# Shaping a minibinder to a SnoaL-like domain

The site on this SnoaL-like domain protein from Marinomonas poses a mixed chemical problem. Its helices, strands and loops present aromatic and aliphatic side chains among polar ones, so an 87-residue minibinder must cover nonpolar surface without stranding groups that need hydrogen bonds. Every structure and outcome here comes from computation, not from an experiment.

Target sequence: MNILALSDDEIRDLAEQIWGDMVKGANSKDWALYSKYMLPESADEQARAAVEHQWQYSKMFTSLTEEREFLSVLRQGDHVVVLWKQWSSKVEGDFLVMLYLKSIADEVKVIGSWIR

Starting binder: MSLMEAARELFEENPDLSKEELADALRKLLERYFDEEVDSGDIYYLYYIVKFIVSMKKGEIVPGPFFFNEEESEKSAEALLRRLRRR

A model of the two together, with the target as the first chain:
Amino acid sequence: MNILALSDDEIRDLAEQIWGDMVKGANSKDWALYSKYMLPESADEQARAAVEHQWQYSKMFTSLTEEREFLSVLRQGDHVVVLWKQWSSKVEGDFLVMLYLKSIADEVKVIGSWIR
Amino acid sequence: MSLMEAARELFEENPDLSKEELADALRKLLERYFDEEVDSGDIYYLYYIVKFIVSMKKGEIVPGPFFFNEEESEKSAEALLRRLRRR
Repeated sequence: MNILALSDDEIRDLAEQIWGDMVKGANSKDWALYSKYMLPESADEQARAAVEHQWQYSKMFTSLTEEREFLSVLRQGDHVVVLWKQWSSKVEGDFLVMLYLKSIADEVKVIGSWIR
Repeated sequence: MSLMEAARELFEENPDLSKEELADALRKLLERYFDEEVDSGDIYYLYYIVKFIVSMKKGEIVPGPFFFNEEESEKSAEALLRRLRRR
């Protein structure tokens, strides 16, 4: 599957599934669920240690709401960036999620993510 | 100069080092400060925070863990450093 060939609606539907699983993973501190769609080299032992450390100290990253507002799909070279307005149940404010997705060997993988 | 300022300068002054080389340099910095061995998980957590801060000033994409913003990332790093002192 080539994600660049999909419509914005198709990309959004796929990204909602991926980010939804990541939110559930972060909220339950479940590395397997959180990293489900990551490249193996991006989900290595060091990355796991850093993420699990962040979960110990960040209220926002472990209390993300299921509700979010889709903003846009951006096509940037060989990947897409999906944007949402995201909220937390414990920290006030609007947060920008940027989810970076790329097709590798006909599978859609997460190559990066931010919440700002 | 604070430890976070020293870490930031370390990364800014050594843009060509690999992740492992920067993490090793950061480990040496922390071990001088605390005069004891620092766990690998703590090293890589701080590594990603510092890398995020430095990369944002350059406008670069940072793959890896989530960041809330510079202030919250610094609070997280300070909390980590405070716990290391208690050990």

Each candidate carries replacements made in the parent, the best design so far, and is compared with it. Replacements always refer to the binder.

## The third helix and its following loop

D42E/Y48F/F66S is predicted to impair binding. In the parent, binder Asp42 hydrogen-bonds to target His53, while Tyr48 and Phe66 rest on target Ala50 and Tyr34. The candidate has no reliable pose, so the cause cannot be traced.

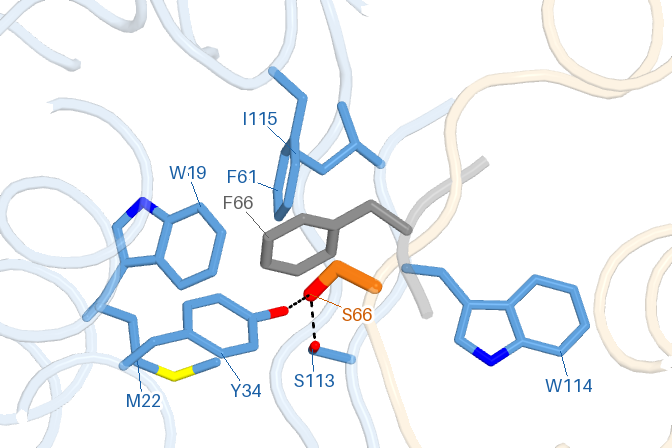
F66S near target Tyr34, Phe61 and Trp114, with the old side chain gray, the new one orange and target residues blue. The close-ups each come from a single predicted structure, whose polar contacts are dashed; the discussion ignores those that don't recur across predictions.

Y45F/V62P/P63L/F67M is predicted to improve binding and becomes the parent. Binder Phe67 only grazed the target, whereas Met67 settles among target Trp19, Met22, Ala26, Tyr34, Phe61, Leu64 and Ile115, suggesting that a flexible nonpolar chain suits this pocket. Binder Pro62 and Leu63 make fuller contact with target Trp114 and Ile111, and Phe45 trades target Ala50 for Tyr57. No single replacement can be credited.

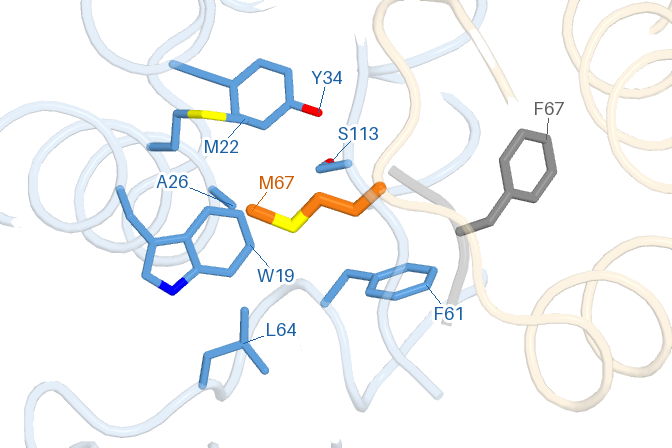
F67M among target Trp19, Met22, Tyr34 and Phe61, with the old binder laid onto the new pose.

## The target's His53 and Tyr57 face and the strand edge

L80S gives a poorer predicted binder. Binder Ser80 still touches target Tyr57 and adds a hydrogen bond to His53, but binder Phe45 loses Tyr57. The polar bond apparently does not repay the loss of leucine's nonpolar bulk.

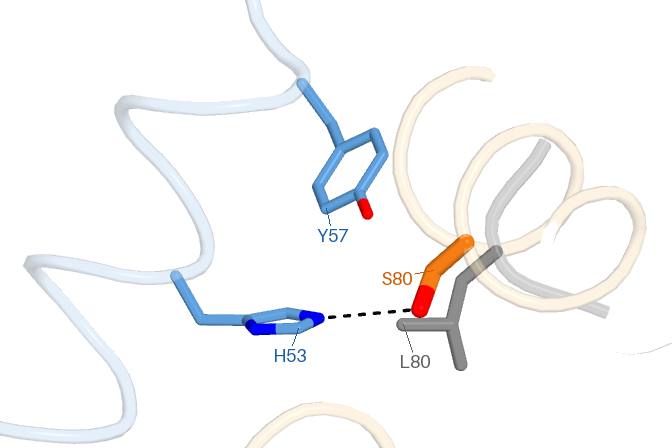
L80S beside target His53 and Tyr57.

K19Q/Y44Q/N69F is expected to be a much weaker binder, with no dependable pose. It removes binder Lys19's salt bridge to target Asp44, the Tyr44 ring on target Gln46, and the Asn69 amide that bonds to the backbone of target Ile115. Any of these losses could matter.

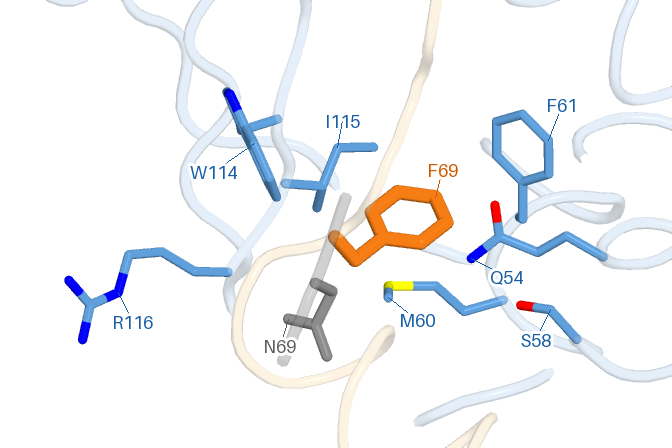
N69F near target Met60, Phe61 and Ile115.

For P62I/P65T/M67Q, the predicted effect is strongly negative, and the pose is uncertain. The parent's Pro62 lies on target Trp114, and its Pro65 on target Ala47 and Val51. Losing both prolines may loosen the loop, while glutamine would put a polar amide in the nonpolar pocket of binder Met67.

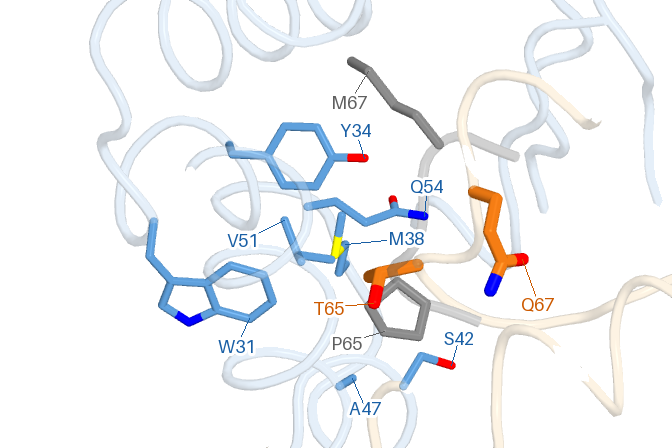
M67Q and P65T near target Tyr34, Met38, Ala47 and Val51.

N69S is predicted to impair binding. Binder Asn69 rests on target Met60 and Phe61 and bonds to the Ile115 backbone; serine retains only a main-chain bond to Ile115. Neighbouring binder Phe68 also loses target Ser113 and Trp114, suggesting that asparagine helps seat the loop along the strand.

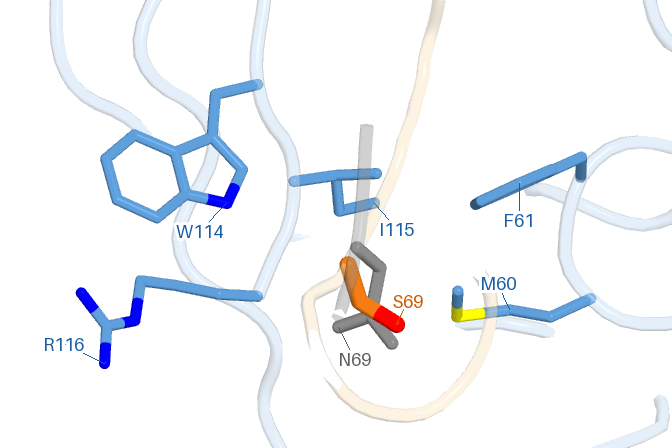
N69S beside target Met60, Phe61 and Ile115.

F45N yields a weaker predicted binder. Binder Phe45 spans target His53, Gln54 and Tyr57, whereas asparagine keeps only His53 and bonds to the Ala50 backbone. As at position 80, a new hydrogen bond seems a poor exchange for nonpolar coverage.

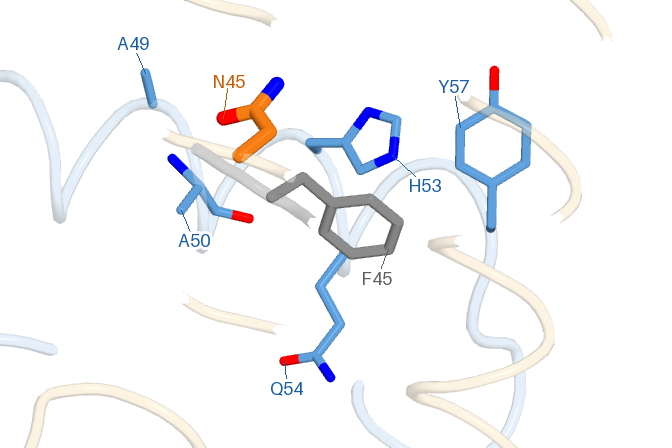
F45N against target Ala50, His53, Gln54 and Tyr57.

The predicted effect of D39N/M56W/F68W/E72H is negative. Binder Trp56 reaches target Arg116 as well as Trp114, but Trp68 loses a backbone bond to target Ser113, and His72 lacks the glutamate's bond to target Ser58. Position 39 has little contact either way. Added aromatic bulk does not help in this combination.

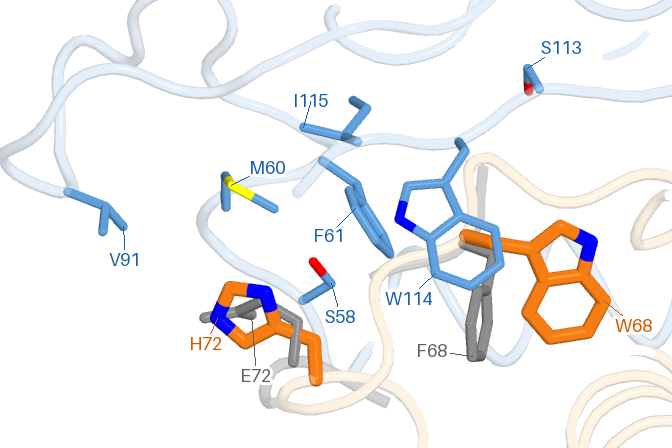
F68W and E72H near target Ser58, Met60, Phe61 and Trp114.

Y44F/F66H/F68E/L80Y is predicted to impair binding severely, and no trustworthy pose emerges. In the parent, these positions contact target Gln46, Val51, Trp114 and Tyr57, respectively, among others. A carboxylate in place of the ring against Trp114 is one plausible liability, though it is not isolated.

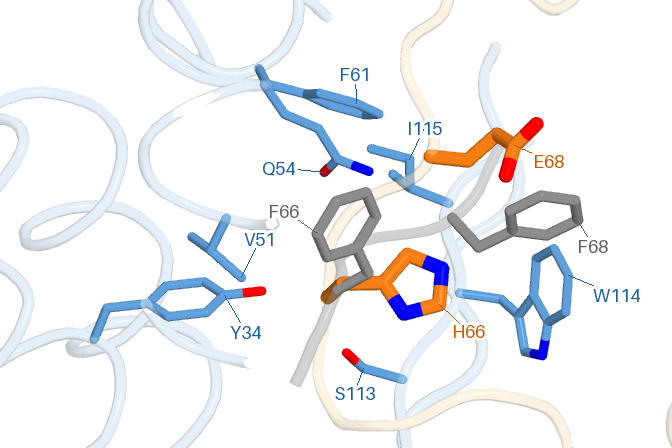
F66H and F68E near target Val51, Gln54 and Trp114.

## The fourth helix and the pocket

R83D is expected to be a stronger binder and is carried forward. Like the arginine, binder Asp83 hydrogen-bonds to target Tyr57, but it also lies against that residue, as binder Ala79 now does. The shorter side chain may let the helix sit more snugly.

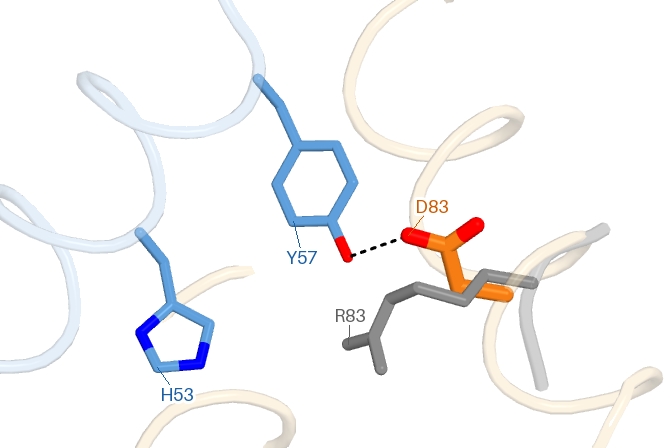
R83D beside target His53 and Tyr57.

D39E/M67I/L80S is a far poorer predicted binder. Branched Ile67 stays in the pocket, gaining target Ile115 but losing Met22 and Leu64, and binder Glu39 finds no lasting partner. Because L80S is unfavourable alone, the isoleucine cannot take all the blame.

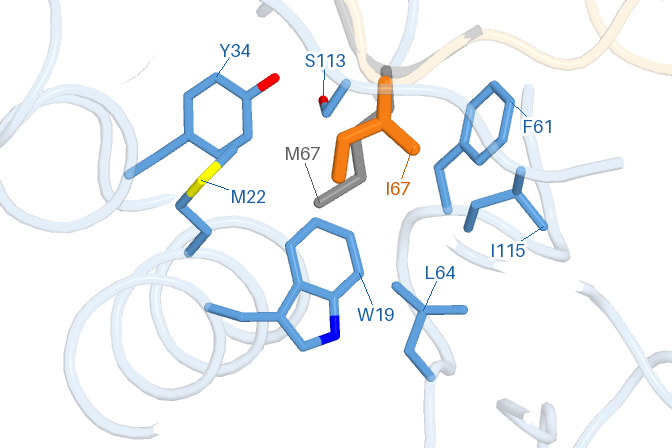
M67I among target Trp19, Met22, Tyr34 and Leu64.

F68Y is predicted to improve binding and enters the parent. Binder Tyr68 keeps the contact with target Trp114 and the backbone bond to Ile115, although the bond to Ser113 is absent. The contacts do not explain the gain.

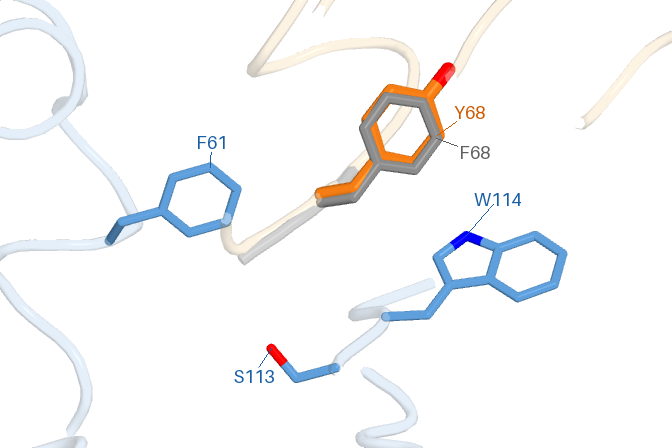
F68Y beside target Phe61, Ser113 and Trp114.

With P62Y/E72P/S76W, the predicted effect is strongly negative, and the binder cannot be placed with confidence. Proline cannot reproduce binder Glu72's bonds to target Ser58 and the Lys59 and Met60 backbone. Tryptophan may crowd target Tyr57, whose backbone bonds to binder Ser76, and the proline on target Trp114 is lost too.

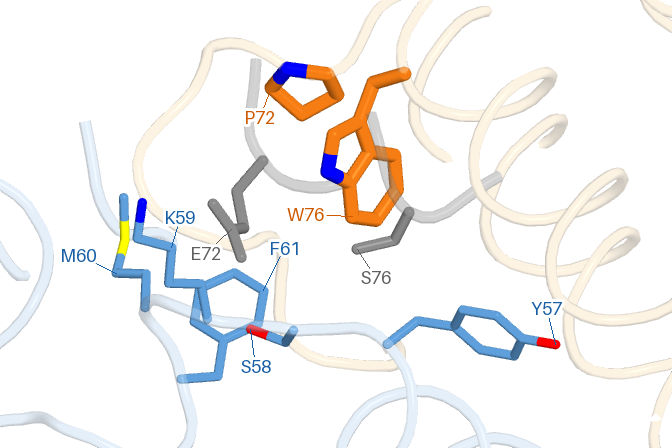
E72P and S76W near target Tyr57, Ser58 and Met60, with the candidate laid onto the parent's pose.

M67Y is expected to be a much weaker binder and has no reliable pose. The parent's methionine fits among target Trp19, Tyr34, Phe61 and Leu64. Together with the marginal contact of the original phenylalanine, this suggests that the pocket accommodates a rigid ring poorly.

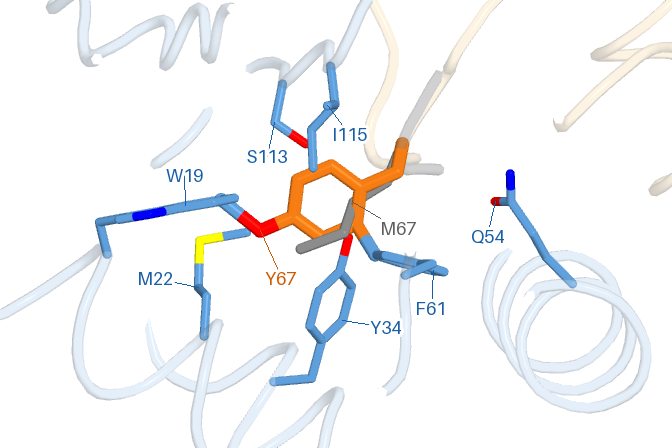
M67Y among target Trp19, Tyr34 and Phe61.

## The rim of the interface

D42A/F66G/K75R gives a better predicted binder, which becomes the parent. Binder Ala42 gives up hydrogen bonds to target His53, and position 75 remains without a steady partner. Binder Gly66 exchanges packing on target Ala50, Val51 and Gln54 for a backbone bond to Ser113, while Met67 regains target Met22 and Ile115. Glycine may let the loop settle, but its contribution is not isolated.

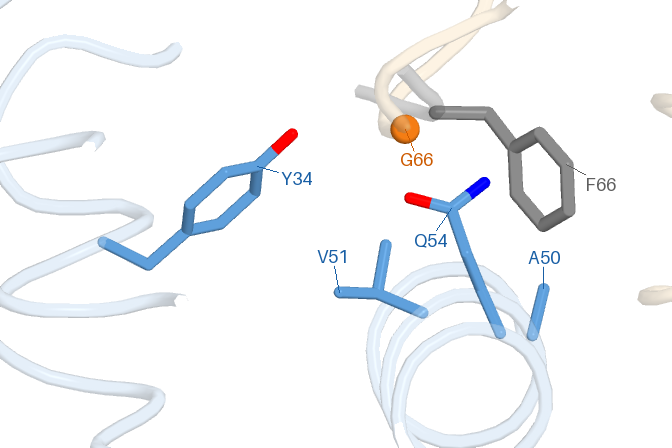
F66G near target Tyr34, Ala50, Val51 and Gln54.

Y44S/M56V/I61P is predicted to improve binding, and all three replacements are kept. Binder Ser44 touches target Ala50 as well as Gln46, while Val56 and Pro61 preserve contacts with target Trp114 and Tyr100. Binder Gly64 recovers a backbone bond to target Ile111. Smaller side chains and a stiffer loop may together permit a closer fit.

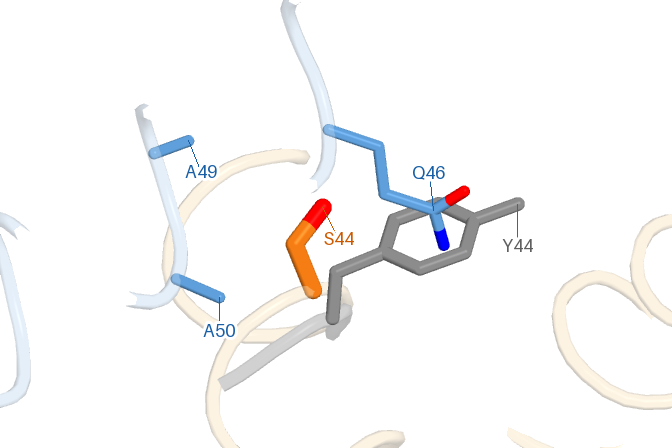
Y44S beside target Gln46, Ala49 and Ala50.

E70L makes a poorer predicted binder. Binder Glu70 forms a salt bridge with target Arg116 and both hydrogen-bonds to and lies against Trp114. Leucine holds none of these contacts, so this position appears to need a charged or polar partner.

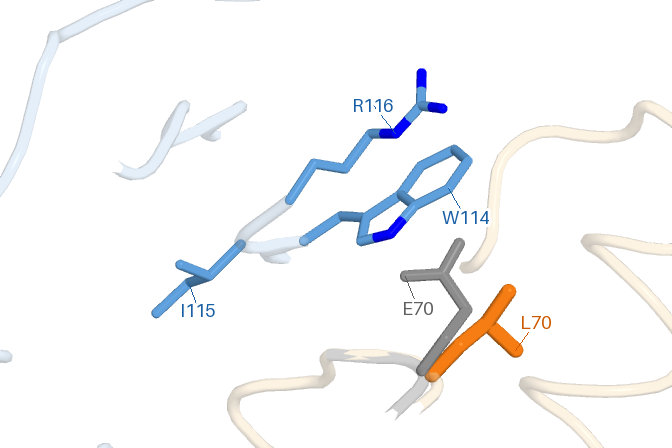
E70L near target Trp114 and Arg116.

F45L/P62Q/E72R is predicted to impair binding greatly. Binder Leu45 loses target Ala50, and Gln62 replaces packing on target Trp114 with a backbone hydrogen bond. Binder Arg72 abandons the target loop from Ser58 to Phe61, merely brushing Val91 and Phe95. That is the broadest loss, though not a proven cause.

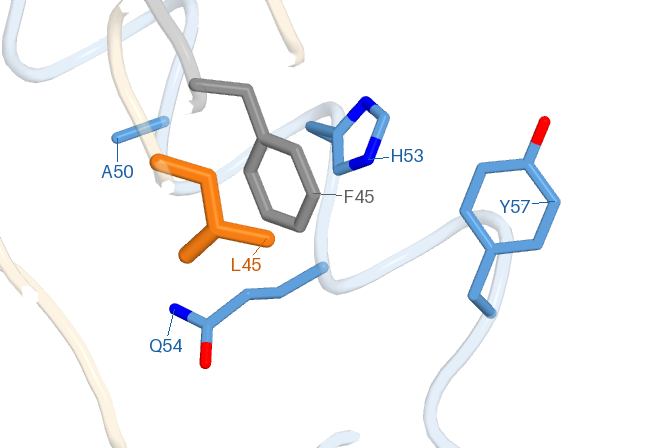
F45L against target Ala50, His53 and Gln54.

For G41L, the predicted effect is strongly negative. Binder Gly41 only skims target Ala49 and His53; leucine presses on Ala49, and binder Phe45 loses target Ala50. The added bulk probably wedges the helices apart.

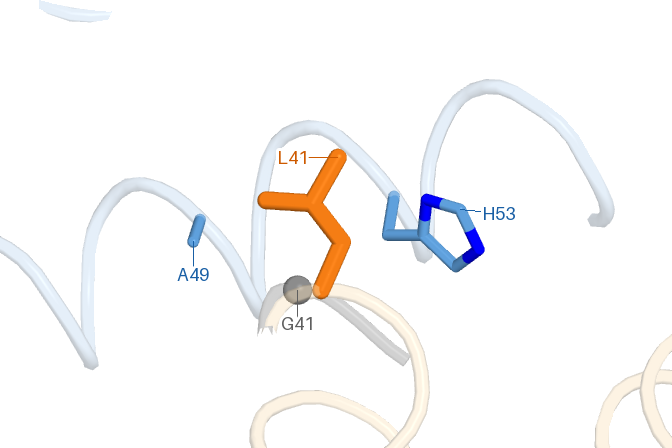
G41L beside target Ala49 and His53.

## What the target asks of a binder

The best design is the parent formed by Y44S/M56V/I61P. It is a far better predicted binder than the start, with a confidently modelled interface.

Final binder: MSLMEAARELFEENPDLSKEELADALRKLLERYFDEEVDSGAISFLYYIVKFIVSVKKGEPPLGPGMYNEEESERSAEALLRDLRRR

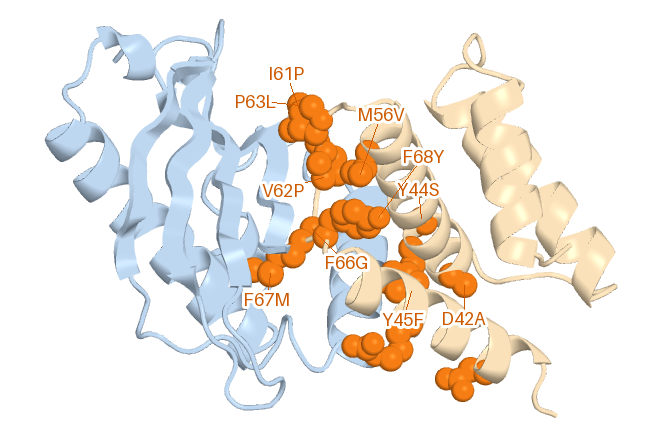
The final complex, with the target pale blue, the binder pale orange and side chains that differ from the start as orange spheres.

The predictions favor a binder loop that pairs its backbone with target Ile111, Ser113 and Ile115 and places a flexible nonpolar side chain, Met67, in the pocket by target Trp19, Phe61 and Leu64. Next to it, they favor binder Tyr68 on target Trp114, Asn69 at the Ile115 backbone and Glu70 opposite Arg116. Binder Pro62, Gly66 and Glu72 also appear to suit the site, though they are tested only in combinations.

On the target's His53 and Tyr57 face, the predictions favor nonpolar coverage from binder Phe45 and Leu80, a short hydrogen-bonding Asp83, and the minimal bulk of Gly41. They disfavor an aromatic ring at binder position 67, leucine at 41 or 70, and small polar side chains at 45 or 80, even when these add a hydrogen bond.